# An antibody against a clostridial DUF1659 protein

Let's begin with a leucine at the end of a helix, where both chains of an antibody Fv met their target, a DUF1659 domain-containing protein from Clostridia. Nothing here was measured; every structure and outcome was predicted.

Here is the target: MAVTESSKVSVLRLKFAVGETSGGDIKYKRKDIKNVKADATKEDVYAVGKALSDLLETKADVIAKVDEADLEKSM

And the starting antibody: VH: EVKLEESGGGLVQPGGSMKLSCAASGFTFSNNNMDWVRQSPEKGLEWVAEIEGKKYNYAIHYAESVKGRFTVSRDDSKSSVYLQMNSLRAEDTGIYYCSGRAQKYWGQGTLVTVSA VL: QVVLTQSPGIMSASPGEKVTITCSASSSVVLVYWFQQKPGTSPKLWIYSVSFLMSGVPARFRGSGSGTSYSLTISRMEAEDAATYYCQQVKNGLRTFGGGTKLEIK

Structure prediction before any mutation:
Amino acid sequence: MAVTESSKVSVLRLKFAVGETSGGDIKYKRKDIKNVKADATKEDVYAVGKALSDLLETKADVIAKVDEADLEKSM
Amino acid sequence: EVKLEESGGGLVQPGGSMKLSCAASGFTFSNNNMDWVRQSPEKGLEWVAEIEGKKYNYAIHYAESVKGRFTVSRDDSKSSVYLQMNSLRAEDTGIYYCSGRAQKYWGQGTLVTVSA
Amino acid sequence: QVVLTQSPGIMSASPGEKVTITCSASSSVVLVYWFQQKPGTSPKLWIYSVSFLMSGVPARFRGSGSGTSYSLTISRMEAEDAATYYCQQVKNGLRTFGGGTKLEIK
Repeated sequence: MAVTESSKVSVLRLKFAVGETSGGDIKYKRKDIKNVKADATKEDVYAVGKALSDLLETKADVIAKVDEADLEKSM
Repeated sequence: EVKLEESGGGLVQPGGSMKLSCAASGFTFSNNNMDWVRQSPEKGLEWVAEIEGKKYNYAIHYAESVKGRFTVSRDDSKSSVYLQMNSLRAEDTGIYYCSGRAQKYWGQGTLVTVSA
Repeated sequence: QVVLTQSPGIMSASPGEKVTITCSASSSVVLVYWFQQKPGTSPKLWIYSVSFLMSGVPARFRGSGSGTSYSLTISRMEAEDAATYYCQQVKNGLRTFGGGTKLEIK
């Protein structure tokens, strides 16, 4: 019995450092672009993320691809 | 008011060289990526080169059609970006635009004509 | 290298007509941008990241699509919308434009 992925979604996430928590961790605000194809490569998503970041007044500190999928038993 | 002003275009023979300049004002130049984009009747808009801002370590990218012949550079102290064009060909003829900040900002263009 | 094919190359529309311009990629791309250009002027970034309108772009414009298929739609054509529209994609730091669609008012 194998487990398969379904309902794959991906998001291009830009993260902006805006401060620190009381424990010293970096606080981030984020801007998400939804409906990125799940099979898009990290190189392609990064290039697009940099282009989007350049358009913004404040440039992103982190460019991320966030992938989500449901896990289901296959028959 | 954001302003990009290209200069240095003109007539040049095939195999020749030319350097374009773009002077910028009205925004924080060092934070923003800068591009060169050209346009001709035959090919429409064609991206040529990009030099990224300080935050992204001034990374440079070239269109394949110009790689090895063109060199993009910037001088943040002068708020300027440059395009050194060598080994020019007839197909390099066109209007050359300076653009920046993910191509939100555009200059008026400078004409480059490569003809015998 | 990704090739963007725009369709149609040229079209006319009457005032009030719905207009759809397509941009087809030779392989899947992450996002598409749209530019508007009127004769004698520089291109203007019009729509970024598929569907977000730049400031000052009329709400009658809409962008949509994913993967290899993208479109720009004008819900009701106006005379000022007559221009050439270009799509663009970014891959590995390289940008490519489509061939353009010239939109004329009838």

Numbering is sequential along each chain. Antibody residues carry VH or VL, and the rest are the target's. Our leucine, L55, lay with A51 and L52 in a hydrophobic patch bordered by the charged K50, D54, E57 and K59.

## The helix and its flanks

The first mutant changed K to W at VL position 91 and R to L at VL position 95. The lysine had formed a salt bridge with D44, and the arginine had grazed A51. Predicted binding showed a loss relative to the running best, our starting design. Neither replacement held a contact, so the missing charge pair may have mattered.

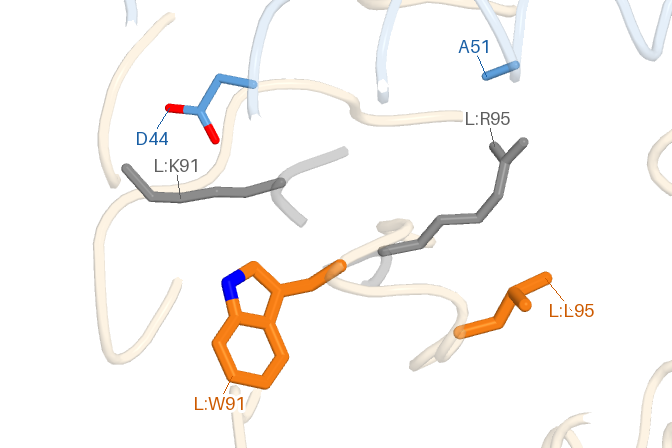
VL W91 and VL L95 near D44 and A51, with old side chains gray, new ones orange and target residues blue. Each close-up shows one of several predicted models, with close polar atoms joined by dashes; the text follows the consensus of the predictions, so the two can differ.

Next came A to F at VH position 102, which had touched D54 and L55, and L to I at VL position 31, which had touched I33 and V48. With these introduced, the modelled complex was far weaker. No reliable pose emerged; perhaps the ring was too bulky, though neither mutation was tested alone.

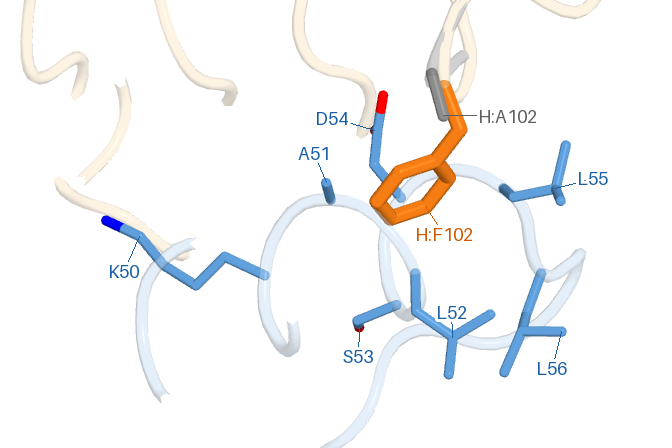
VH F102 overlaid on the earlier pose, beside K50 through L56.

Now take Y to R at VH position 56 and Y to K at VL position 48. The former tyrosine had contacted K50, S53 and A60, the latter L52 and L55. Think of this pair as a large predicted downgrade. The pose was uncertain, but positive charges plausibly suited neither K50 nor the leucines.

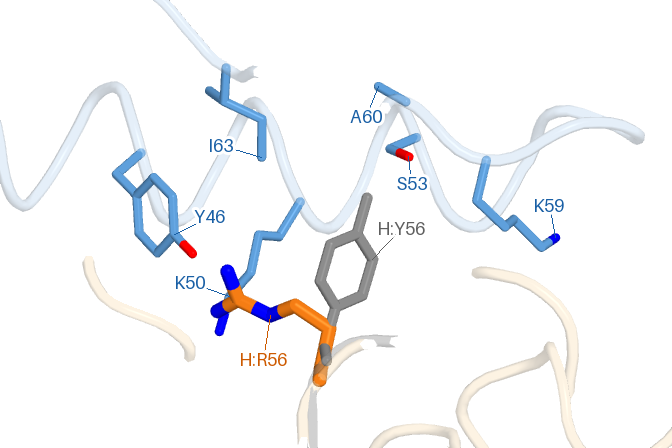
VH R56 overlaid on the earlier pose, near K50, S53 and A60.

We then assessed N to P at VH position 33, whose backbone had hydrogen-bonded to D54, and Y to A at VL position 33, which had brushed V48, A51 and L52. In prediction, the mutant performed like the running best. Proline lost the bond but still rested on D54, while alanine made no lasting contact. New backbone bonds to L56 and A60 may have compensated.

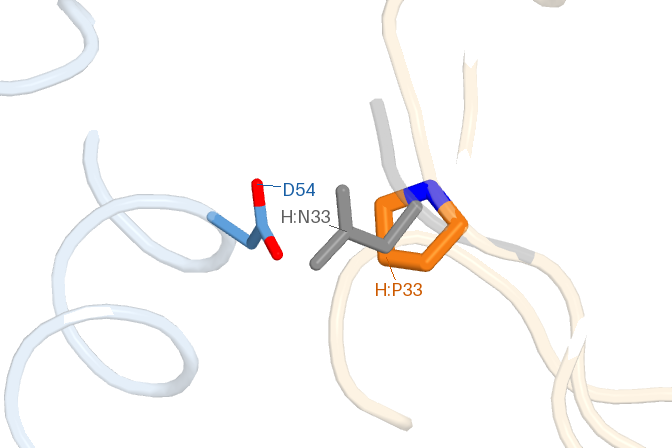
VH P33 beside D54.

## The charged rim

Another mutant combined R to Y at VH position 101 with M to F at VL position 54. Both originals had touched L55, and the arginine had paired with E57 while lying near K59. The computed result was parity with the running best. Tyrosine lay against L55 and L56 and hydrogen-bonded to E57, perhaps offsetting the lost salt bridge and the phenylalanine's lack of contact.

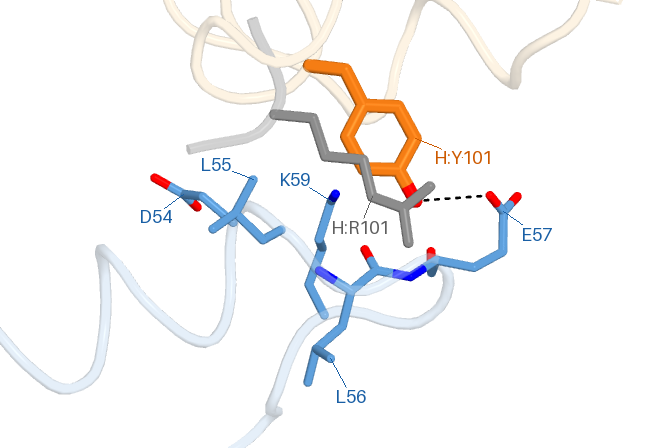
VH Y101 among L55, L56, E57 and K59.

What about N to W at VH position 32, where asparagine had hydrogen-bonded to K59? With this mutation, the predicted complex was weaker. Its geometry was unresolved, though a bulky indole probably could not stand in for the small amide.

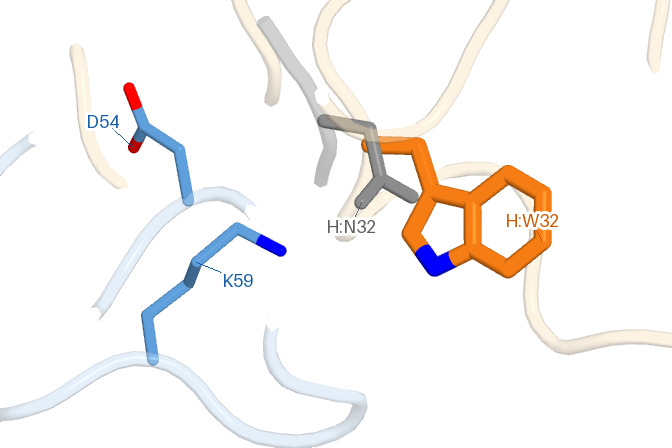
VH W32 with D54 and K59.

E to K at VH position 52 replaced the salt-bridge partner of K50. Think of it as a downgrade to modelled binding. There was no dependable pose, but attraction had presumably become repulsion.

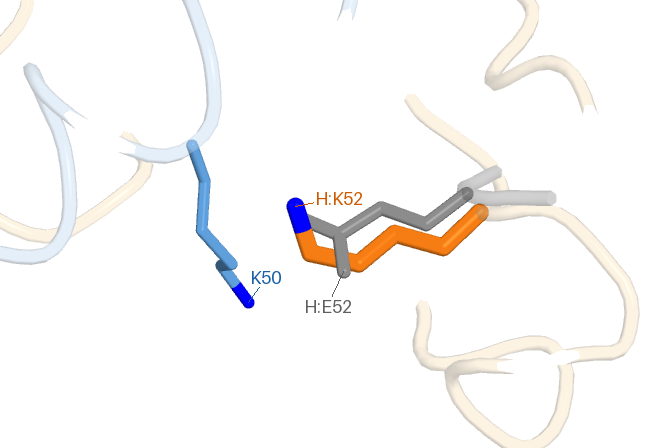
VH K52 overlaid on the earlier pose, beside K50.

Next we assessed Y to F at VH position 56, the contact for K50, S53 and A60, and R to Q at VH position 101, the contact for L55 and E57. The mutant was predicted to outperform the running best, and both mutations were carried forward. Phenylalanine stayed against K50, while glutamine kept the packing and backbone hydrogen bond with L55. Removing a positive charge near K59 may have helped, although the earlier tyrosine mutant had done that without a gain, and neither mutation was isolated.

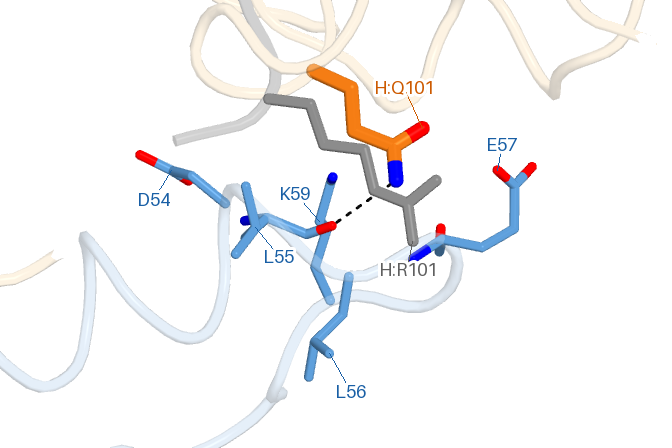
VH Q101 near L55, E57 and K59.

Q to N at VH position 101 then shortened the side chain that had held L55. Computed binding showed a large loss relative to the running best. No pose was trustworthy; possibly the shorter amide could not reach the target's backbone, as arginine, tyrosine and glutamine had.

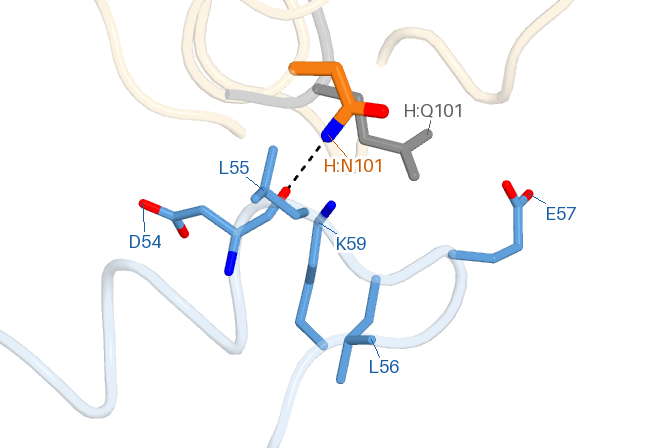
VH N101 with L55, E57 and K59.

## Around D54, L55 and K50

Next door, A to T at VH position 102 altered a residue nestled against D54 and L55. With threonine introduced, the modelled complex was far weaker. Only the L55 contact remained. Like the earlier phenylalanine mutant, this suggested little room beyond a methyl group.

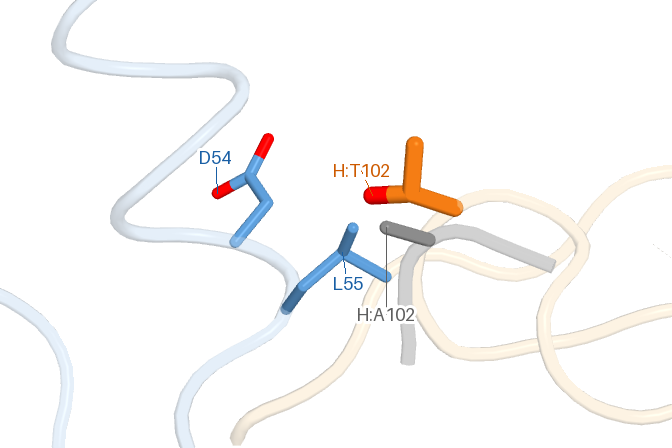
VH T102 beside D54 and L55.

Consider N to D at VH position 31, which had skimmed E57 and K59, with Y to R at VL position 48, which had covered L52 and L55. This amounted to a large predicted downgrade. The antibody could not be placed reliably, and a charge against the leucines was again a suspect.

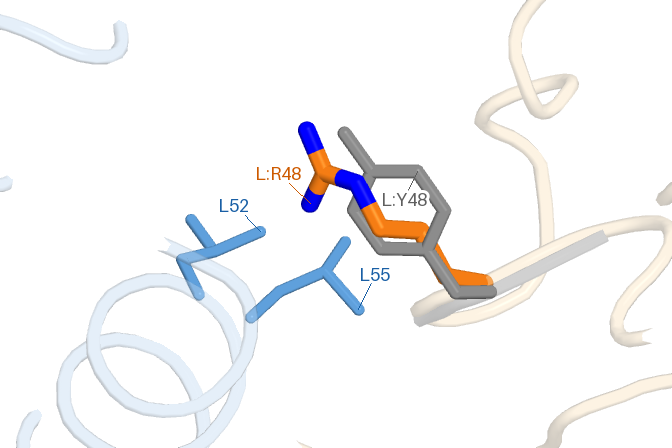
VL R48 overlaid on the earlier pose, near L52 and L55.

We assessed F to N at VH position 56, where the ring had leaned on K50. The mutant was expected to perform like the running best. Asparagine only grazed K50 and D54, so the ring was apparently dispensable.

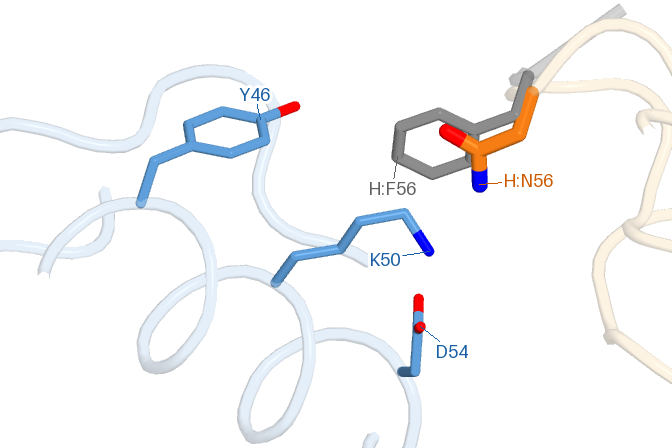
VH N56 near Y46, K50 and D54.

Then came F to Y at VH position 56, again at the K50 contact, with N to K at VH position 57, which had no stable partner. Predicted binding came out level with the running best. Tyrosine lay against K50 and lysine stayed unengaged, so the interface seemed little changed.

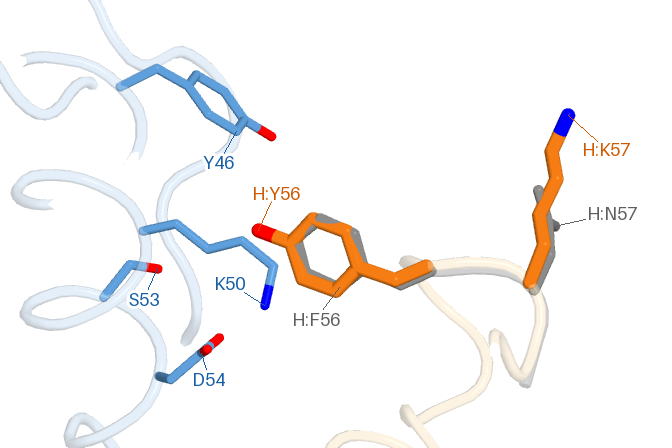
VH Y56 and VH K57 near Y46, K50, S53 and D54.

Another mutant paired Y to L at VL position 33, which had brushed A51, with Y to R at VL position 48, over L52 and L55. With these in place, the computed complex was far weaker and had no convincing pose. Every mutant putting a charge at VL position 48 had fared badly, which implicated that position, though a second mutation was always present.

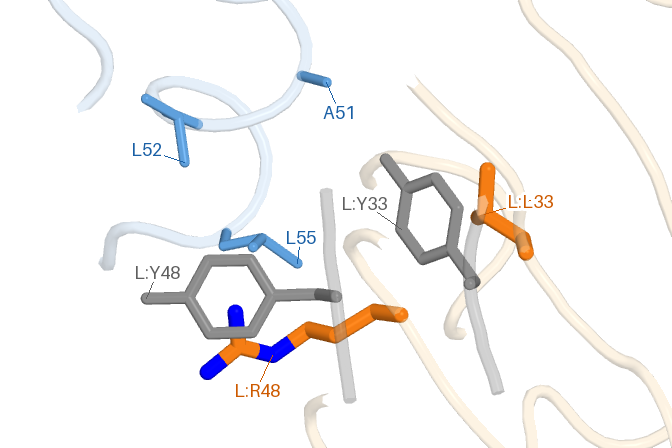
VL R48 and VL L33 with A51, L52 and L55.

Now take F to S at VH position 27, in glancing contact with E57, and E to R at VH position 52, paired with K50. Think of these as a steep downgrade to predicted binding. The antibody adopted a different pose, with arginine hydrogen-bonding to the backbone of G23. As with lysine there, repulsion from K50 was a plausible cause.

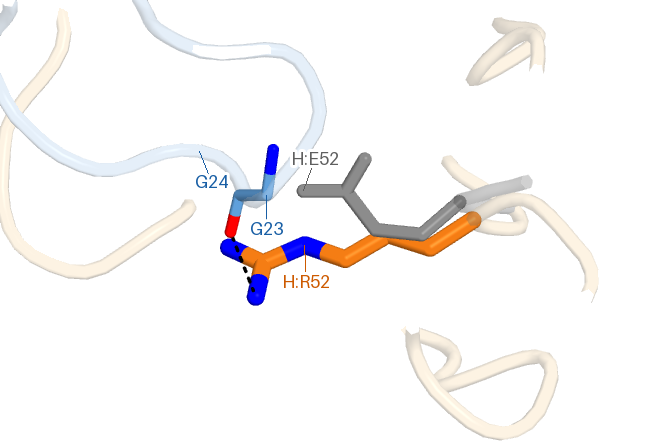
VH R52 near G23 and G24, with the old binder overlaid on the new pose.

## The helix face and the adjoining loop

We assessed F to Y at VH position 56, against K50, together with V to N at VL position 90, which by then had no persistent contact. In prediction, this mutant outperformed the running best and replaced it. Tyrosine still met K50 and asparagine found no partner, but VL Y48 gained packing and a backbone hydrogen bond with A51. The effect may have been indirect; the mutated residues' own contacts did not explain it.

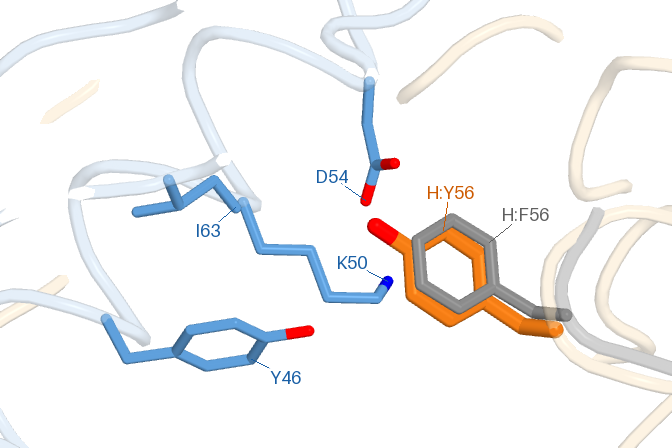
VH Y56 near Y46, K50, D54 and I63.

K to R at VH position 55 changed a residue hydrogen-bonded to the backbone of A60. Modelled binding was on a par with the running best. Arginine kept that bond and reached K59, while VL Y48 let go of A51, perhaps an even trade.

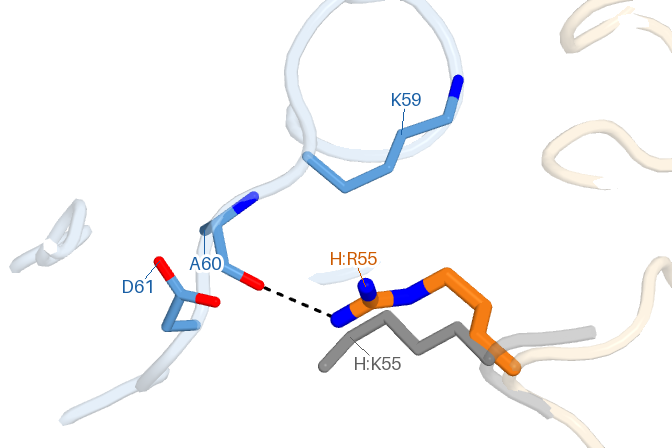
VH R55 beside K59, A60 and D61.

S to V at VL position 49 replaced a serine that had scarcely reached V48 and L52. With valine introduced, the predicted complex was tighter, and the mutation was kept. Valine settled against L52, probably a better match for that nonpolar surface, even though VL Y48 lost its contacts with A51.

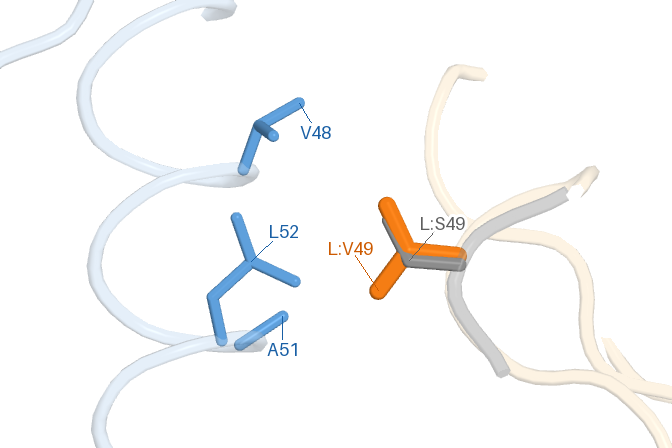
VL V49 beside V48, A51 and L52.

## The whole interface

The overall best carried R to Q at VH position 101, S to V at VL position 49 and V to N at VL position 90, with VH position 56 back at tyrosine. It was predicted to bind far better than the start.

Here is its sequence: VH: EVKLEESGGGLVQPGGSMKLSCAASGFTFSNNNMDWVRQSPEKGLEWVAEIEGKKYNYAIHYAESVKGRFTVSRDDSKSSVYLQMNSLRAEDTGIYYCSGQAQKYWGQGTLVTVSA VL: QVVLTQSPGIMSASPGEKVTITCSASSSVVLVYWFQQKPGTSPKLWIYVVSFLMSGVPARFRGSGSGTSYSLTISRMEAEDAATYYCQQNKNGLRTFGGGTKLEIK

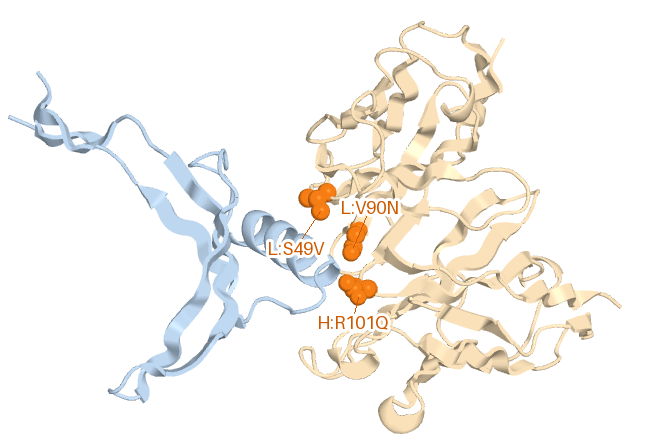
The final complex, with the target pale blue, the binder pale orange and side chains that differ from the start as orange spheres.

So what did this target want? The predictions favored uncharged cover for L52 and L55, from aromatic VL Y48 and VL F52 and a compact hydrophobic residue at VL position 49. They favored tiny alanine at VH position 102 and, at VH position 101, a side chain such as glutamine, long enough to reach the target's backbone. Around the rim, they favored acidic VH E52 facing K50 and small, polar VH N32 facing K59, while VH position 56 accepted tyrosine, phenylalanine or asparagine. They argued against bulk at VH position 102 or 32, shortening the glutamine at VH position 101, and positive charge at VH position 52 or, most likely, VL position 48.